# A minibinder against the regulatory protein Spx

The starting design is a 90-residue helical minibinder that lays its N-terminal loop and several helices against an arginine-rich surface of its target, the regulatory protein Spx from Pseudomonadota.

Target sequence: MILHGLKSCERCRRARRHLEGLGVAFTFSDLRENGVDAPALARWTDAVGWERLLNRRSATWRQLPAGDREGLDRGRAIELMAAHPTLIKRPVLEHDGGVLVGYRQDDYEALG

Starting binder sequence: GKNLSLPTEKDVKSLIKDSKEFLRKRRLFKSGKITKKEFINYLSDSNVDVMEAVKMVKRVKKHYPKYKKDFEEILKVLKDYGEDLKEYLQ

A model of the two together, with the target as the first chain:
Amino acid sequence: MILHGLKSCERCRRARRHLEGLGVAFTFSDLRENGVDAPALARWTDAVGWERLLNRRSATWRQLPAGDREGLDRGRAIELMAAHPTLIKRPVLEHDGGVLVGYRQDDYEALG
Amino acid sequence: GKNLSLPTEKDVKSLIKDSKEFLRKRRLFKSGKITKKEFINYLSDSNVDVMEAVKMVKRVKKHYPKYKKDFEEILKVLKDYGEDLKEYLQ
Repeated sequence: MILHGLKSCERCRRARRHLEGLGVAFTFSDLRENGVDAPALARWTDAVGWERLLNRRSATWRQLPAGDREGLDRGRAIELMAAHPTLIKRPVLEHDGGVLVGYRQDDYEALG
Repeated sequence: GKNLSLPTEKDVKSLIKDSKEFLRKRRLFKSGKITKKEFINYLSDSNVDVMEAVKMVKRVKKHYPKYKKDFEEILKVLKDYGEDLKEYLQ
């Protein structure tokens, strides 16, 4: 399992504590420190769709030039999220059964 | 994307709206009108990022003096929330 997020994100901290409480093995990867590449974003968008992965309510989104926000498709969304990882809804959990976006207790409890 | 731009007034109003909804939910939680679980689910569903919101407000407030009072209110409560959350989730 790989849990992607930001160290400063409270949802990410809660997800980490939940996995630790379940006793499952995982690696935490900080999206700002380690970055995220296009192949990873392609896997995540294939699993959940780019619209679910992109946080258009984020402060980062509000600070993008208007031209960058228009006419989005899968490829353009991947480019934006690679350039600005804070556009990615957090956390992202890669596990054997697929990809979870966001933290929901019921989703994480099912991993145990 | 390489550079961030100055948000438009529409973006600023949208941030203020979302921040005020967060403040309302926090007040309900602190007064006992919603449970801890309900508040945490709201945080998860809303995709709230307190530190990113604070950074944006600090960047834009001098460019939008019309909203100065709203920004000051938001910064005060988001700062207090950040400290409460650290203690609460430890």

Every verdict on binding here is computed from the interface of a predicted structure, and nothing is measured.

The binder's opening loop runs along the target's Gln63 and His84. Helix 1 gathers around the target's Arg62, with binder Asp11 and Asp18 also reaching target Arg69 and Arg57, respectively. Helix 2 and the loop after it meet the target's Arg11, Lys89, Arg90, Tyr103 and Arg104. Helix 3 faces target Arg32 and the stretch from Ala59 to Gln63, while helix 4 rests against target Glu10.

Each mutant is built from the incumbent, the best design so far, and compared with it. All swaps are in the binder.

## The N-terminal loop and the arginine contacts of helices 1 and 3

The first mutant, Ser14→Glu, ranks lower than the starting design. Serine at this helix 1 position hydrogen-bonds to the target's Arg62, whereas glutamate only grazes it. An acid beside an arginine looks attractive on paper, but no salt bridge forms, perhaps because the longer side chain overshoots a partner that serine meets comfortably.

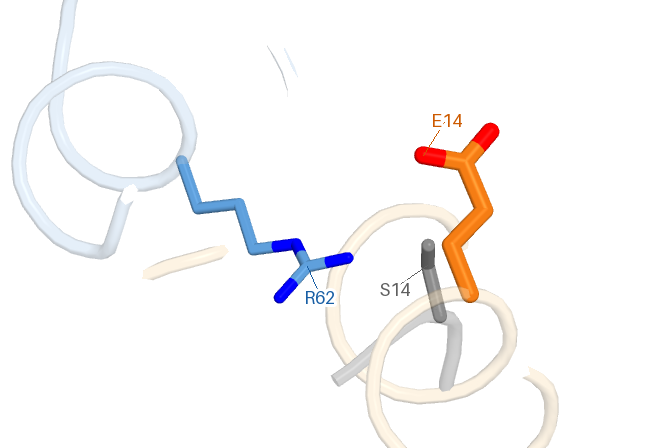
Ser14→Glu beside target Arg62, with the old side chain in gray, the new one in orange and the target in blue. These views use one predicted model apiece and draw its polar contacts as dashes; the text goes by what most predictions agree on, which may be fewer bonds.

With Leu4→Ala, the modelled interaction gets weaker. Leucine in the binder's opening loop nestles against the target's Gln63 and His84, and the alanine mutant cannot be placed reliably on the target. A lone methyl group probably offers too little surface to hold this loop down.

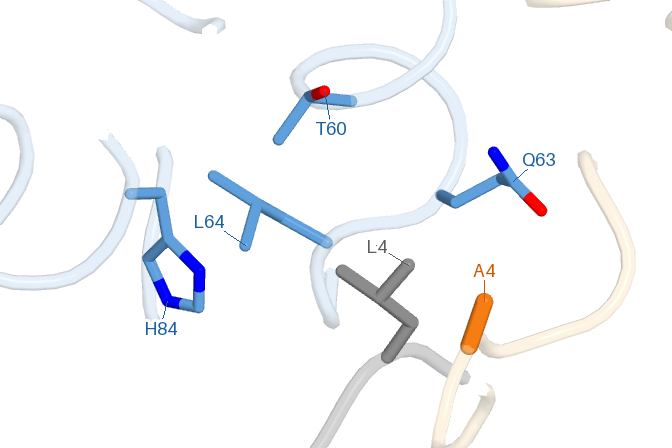
Leu4→Ala among target Thr60, Gln63, Leu64 and His84.

Asp49→Trp is predicted to be very harmful. The aspartate, in the loop between helices 2 and 3, forms a salt bridge with the target's Arg90. With tryptophan, the prediction no longer settles on a trustworthy complex. The swap removes a charge and adds a bulky ring, and either change could be responsible.

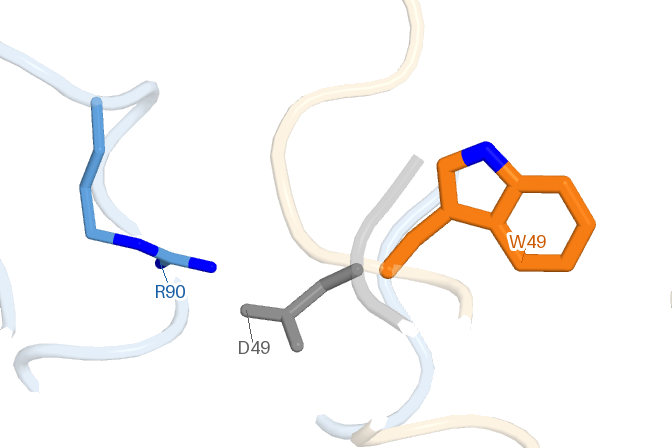
Asp49→Trp near target Arg90, with the mutant laid onto the earlier design's pose.

Glu52→Met, on helix 3, ranks far lower too. Glutamate pairs with the target's Arg32, while the methionine mutant's position on the target is uncertain. Methionine has a similar reach but no charge, which suggests that the carboxylate is what matters here.

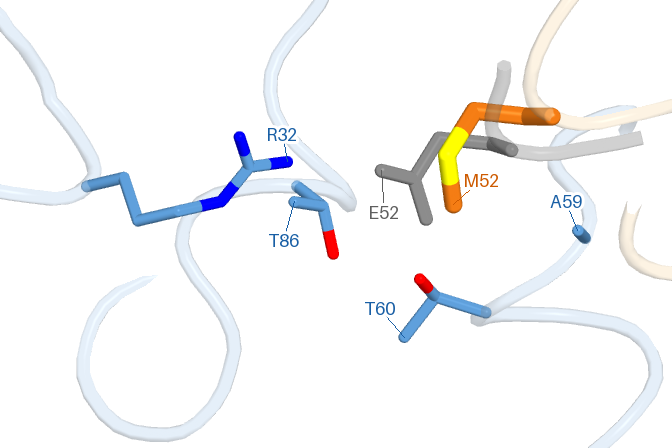
Glu52→Met with target Arg32, Ala59, Thr60 and Thr86.

Back in the opening loop, Leu4→Ile weakens the modelled interaction. Isoleucine still leans on the target's Gln63 but loses His84. Farther off, the backbone of binder Ser46 gains a hydrogen bond to target Arg57, and binder Glu52 loses its salt bridge to target Arg32. Since alanine and isoleucine both fall short, leucine's shape seems to count as well as its size: isoleucine has the same atoms but branches closer to the backbone.

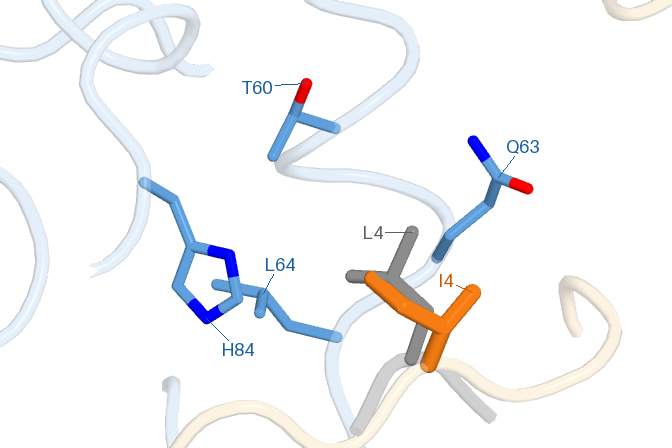
Leu4→Ile among target Thr60, Gln63, Leu64 and His84.

Next door, Asn3→Lys leaves the ranking about where it is. Either side chain merely brushes the target's Pro65, so there appears to be little to gain or lose. The starting design remains the incumbent.

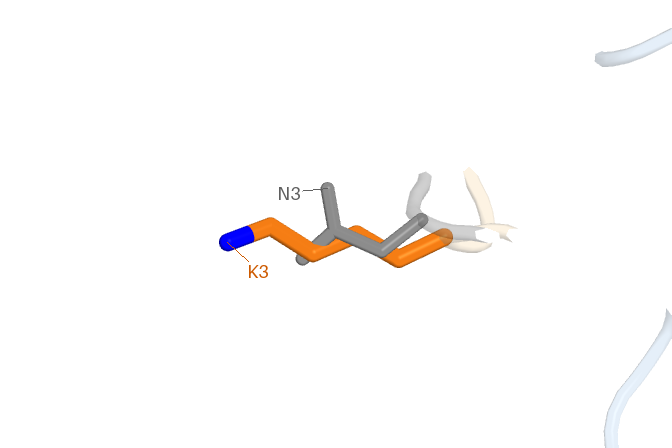
Asn3→Lys, with no target residue close enough to be drawn.

When helix 1 takes Asp11→Tyr, the modelled interaction becomes much weaker. Aspartate lies against the target's Arg62 and makes a salt bridge with its Arg69, and the tyrosine mutant yields no dependable arrangement to compare with that. Aromatic rings can stack on arginines, but a small acid is evidently the better match for this spot in the predictions.

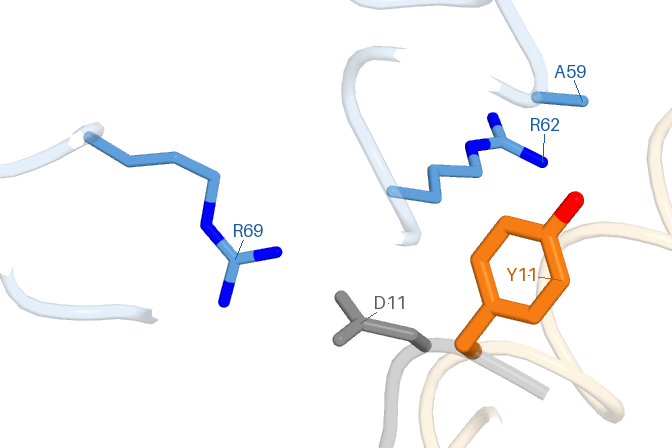
Asp11→Tyr with target Ala59, Arg62 and Arg69.

## The two loops and their neighbouring helices

The double mutant Asn47→Gln/Lys55→Val ranks higher and becomes the incumbent. In the loop after helix 2, asparagine simply rests on the target's Lys89. Glutamine, one methylene longer, keeps that contact, extends to target Asn55 and Arg11, and hydrogen-bonds to Arg11 and to the backbone of target Arg90. On helix 3, lysine holds a positive charge close to the target's Arg32, and valine removes it while making no lasting contact of its own. Better reach and relief of repulsion are both plausible explanations, but neither swap is tested alone, so neither can claim the credit.

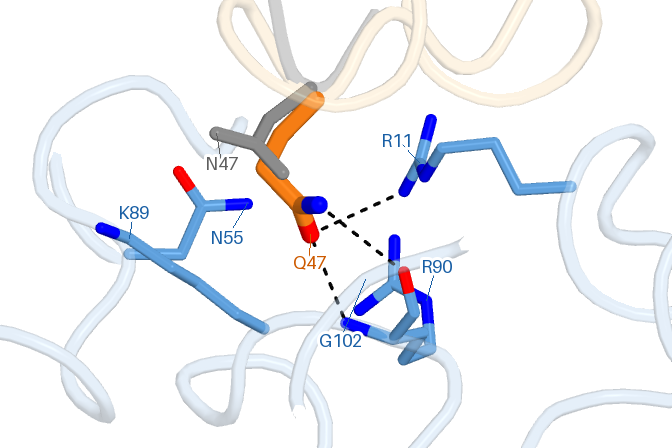
Asn47→Gln among target Arg11, Asn55, Lys89, Arg90 and Gly102.

Asp11→Glu/Gln47→Lys falls far below this new incumbent. The mutant has no credible placement, so the fate of the old contacts cannot be read. Glutamate keeps the charge at binder position 11, though its extra length may spoil the pairing with target Arg69. Lysine at binder position 47 trades a hydrogen-bonding amide for a positive charge among the target's Arg11, Lys89 and Arg90. Repulsion there is a reasonable suspect, but the two effects cannot be separated.

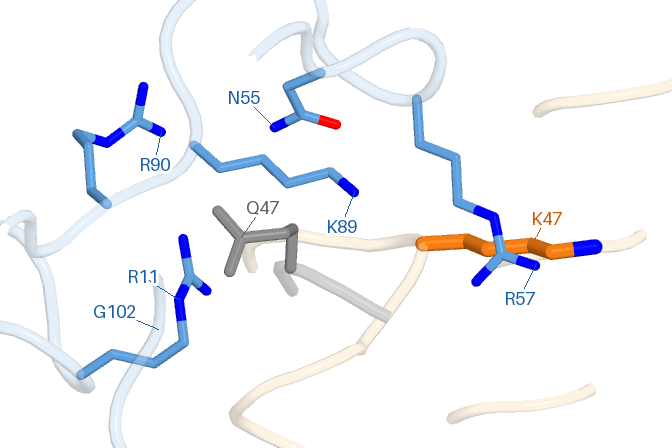
Gln47→Lys laid onto the earlier design's pose, with target Arg11, Asn55, Arg57, Lys89, Arg90 and Gly102.

Ser5→Tyr, in the opening loop, is predicted to be harmless but no real help, and it is not kept. Both residues make the same backbone-to-backbone hydrogen bond with the target's Gln63, a bond that needs no particular side chain. The ring adds contact with target Pro65, while binder Leu89 slips away from target Arg13, and these changes may offset each other.

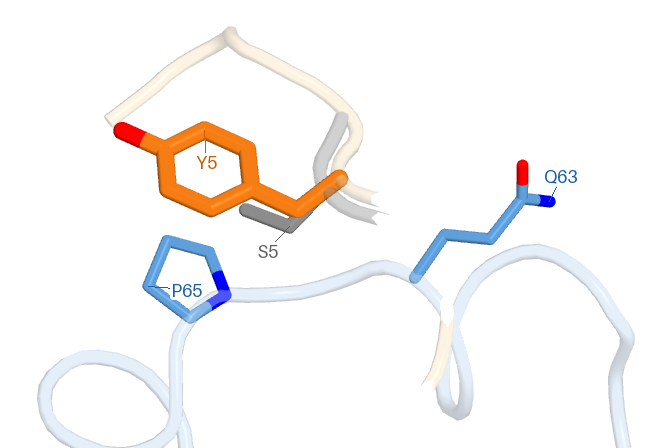
Ser5→Tyr beside target Gln63 and Pro65.

At the end of helix 2, Ser46→Glu ranks about level with the incumbent, which stays in place. Serine hardly reaches the target's Arg57, and glutamate makes a salt bridge with it. The contacts do not explain why this earns nothing. Possibly the cost of ordering and desolvating a flexible acid cancels the attraction.

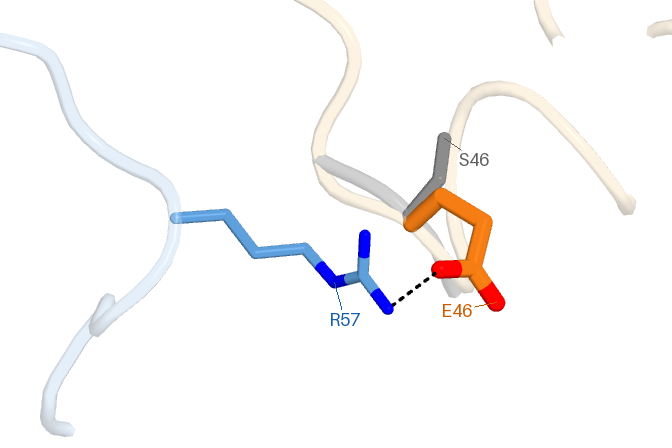
Ser46→Glu beside target Arg57.

The prediction for Pro7→Ser is a weaker interaction. Proline in the opening loop sits against the target's Gln63, whereas serine hydrogen-bonds to the backbone of target Arg62. Packing is also lost between binder Gln47 and target Arg11, and between binder Met56 and target Gln63. Proline's rigid ring may help set how the binder lies, a role that a new hydrogen bond would not replace.

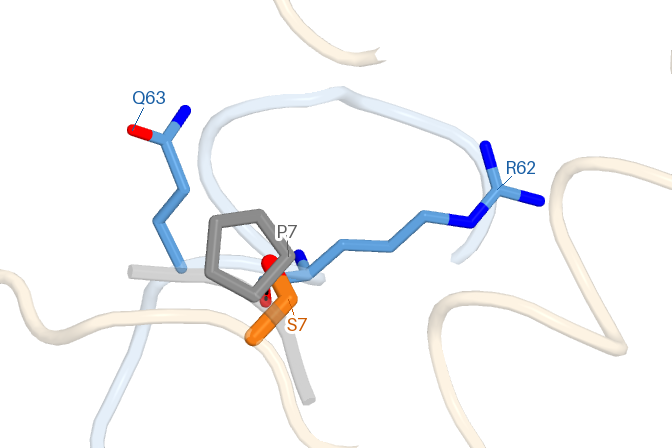
Pro7→Ser with target Arg62 and Gln63.

## The target-facing sides of helices 1, 2 and 3

Ser44→Met makes the modelled interaction stronger, and it joins Gln47 and Val55 in the incumbent. Serine on helix 2 hydrogen-bonds to the backbone of the target's Tyr103. Methionine instead spreads across target Arg11, Arg14 and Tyr103, and its own backbone hydrogen-bonds to Arg11.

The surroundings adjust as well. Target Arg11 gains hydrogen bonds with binder Ser46 and the backbone of binder Leu43, and gives up its bond to binder Gln47. Binder Ile40 leaves target Arg14 and Tyr103, while binder Pro7 picks up target Arg62. A likely reading is that the larger side chain fills space that serine leaves open, against the tyrosine ring and the arginines' hydrocarbon stems.

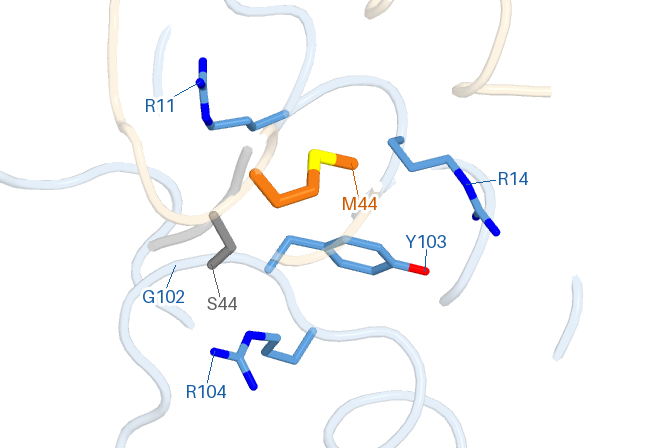
Ser44→Met among target Arg11, Arg14, Gly102, Tyr103 and Arg104.

A further swap at that position, Met44→Asn, makes little difference to the ranking, so methionine stays. Asparagine lies along the target's Gly102, Tyr103 and Arg104 and restores the hydrogen bond to the Tyr103 backbone. The binder shifts, and its opening loop gains contacts with target Gln63, Pro65 and His84. Meanwhile binder Pro7, Asn41 and Ser46 lose theirs with target Arg62, Arg104 and Arg11, respectively. Because a polar amide does about as well as methionine, hydrophobicity alone is an unlikely reason for the earlier gain. Both residues are larger than serine, and both lie against target Tyr103.

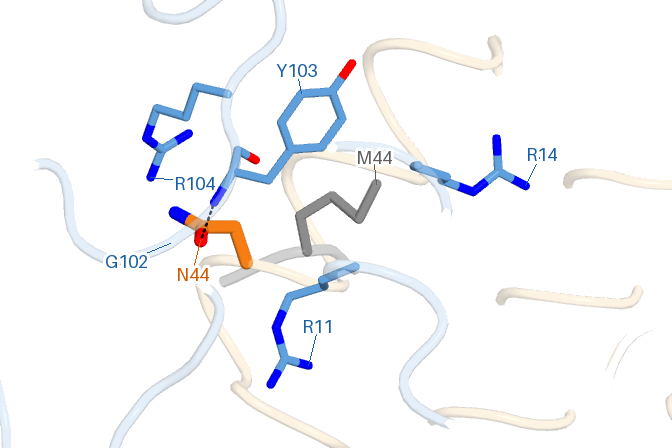
Met44→Asn among target Arg11, Arg14, Gly102, Tyr103 and Arg104.

On helix 3, Ala53→Thr is predicted to be helpful and is carried forward. Alanine has no consistent contact with the target, and threonine only skims the target's Ala59. Elsewhere, target Arg11 gains packing from binder Leu85 and loses its hydrogen bond to binder Ser46. These small changes do not clearly account for the improvement, although the bulkier residue may subtly alter how the helices sit.

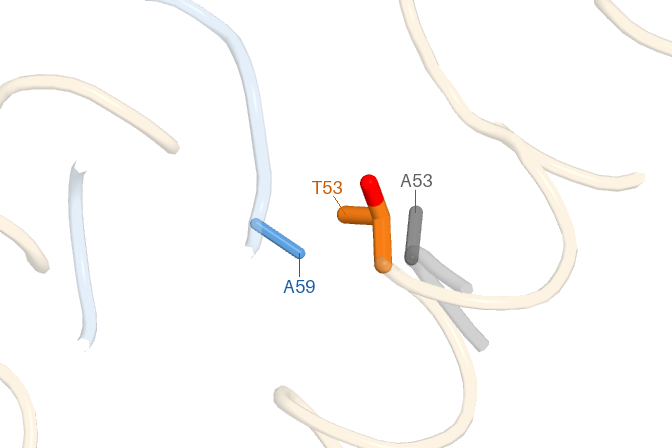
Ala53→Thr beside target Ala59.

Asp18→Ser/Asp45→Pro ranks far lower than the incumbent. On helix 1, binder Asp18 forms salt bridges with the target's Arg57 and Arg62, and serine keeps only a glancing touch on Arg62. On helix 2, binder Asp45 pairs with target Arg104, whereas proline finds no regular partner and may also strain the helix.

The effects spread. Binder Lys37 loses its salt bridge to target Asp106, and binder Asn41 comes away from target Arg104. Binder Glu52 abandons target Arg32 for Ala59 and Thr60. Lost charge pairing probably contributes to the drop, but the blame cannot be divided between the swaps.

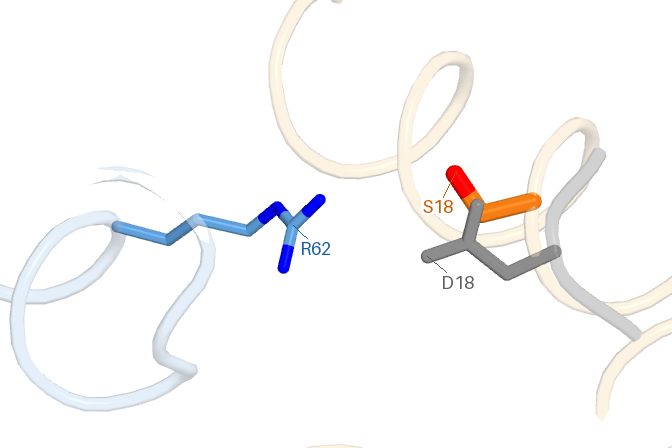
Asp18→Ser near target Arg62, with the old binder laid onto the new pose.

Asp18→Pro, made alone, gives a weaker modelled interaction. The salt bridges to target Arg57 and Arg62 disappear, and proline holds no persistent contact in their place. New contacts from binder Ser46 and Leu89 to target Arg11 do not make up the difference. Both mutants that remove this aspartate rank lower, which fits a role for its charge, though proline could also be distorting helix 1.

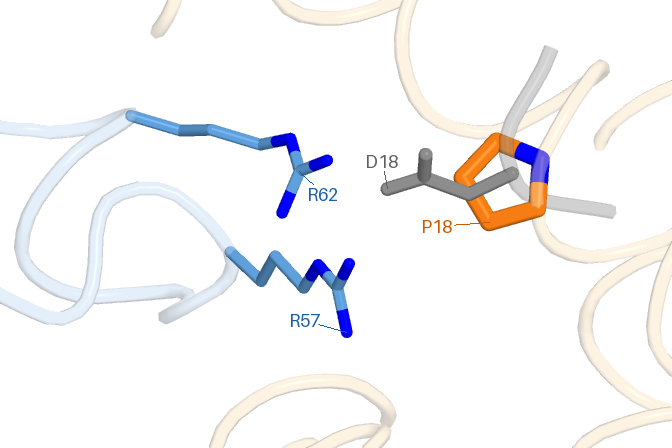
Asp18→Pro with target Arg57 and Arg62.

## The interface as a whole

The best design overall carries Ser44→Met/Asn47→Gln/Ala53→Thr/Lys55→Val. It ranks far higher than the starting design, and its interface is predicted with confidence.

Final binder sequence: GKNLSLPTEKDVKSLIKDSKEFLRKRRLFKSGKITKKEFINYLMDSQVDVMETVVMVKRVKKHYPKYKKDFEEILKVLKDYGEDLKEYLQ

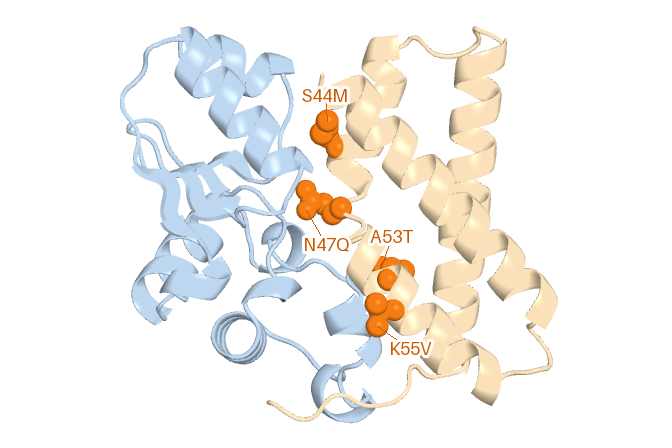
The whole final complex, with the target in pale blue, the binder in pale orange and the side chains that differ from the start as orange spheres.

Above all, the predictions favor well-placed acids facing this target's arginines. Binder Asp11 pairs with target Arg69, Asp49 with target Arg90, and Glu52 with target Arg32, and the uncharged replacement tried at each ranks far lower. Binder Asp18 serves target Arg57 and Arg62. Binder Asp45 pairs with target Arg104, although its contribution is never isolated. Extra acids are not automatically rewarded: glutamate is neutral at binder position 46 and ranks below the small, hydrogen-bonding serine at position 14.

Between the charged pairs, the predictions favor close fit. The binder's opening loop does best with Leu4 and Pro7 against target Gln63, while positions 3 and 5 tolerate the swaps tried. Binder position 44 prefers a side chain large enough to lie against target Tyr103, whether methionine or asparagine. Glutamine at binder position 47 is favored in combination with an uncharged valine at 55, and threonine is preferred to alanine at 53 for reasons that remain unclear.

The changes to avoid, by these predictions, are removing a paired acid, shrinking or rebranching binder Leu4, and giving up the loop's proline. Putting proline into the contacting helices, or a positive charge beside the target's basic residues, also looks unfavorable, though each is seen only alongside another possible cause.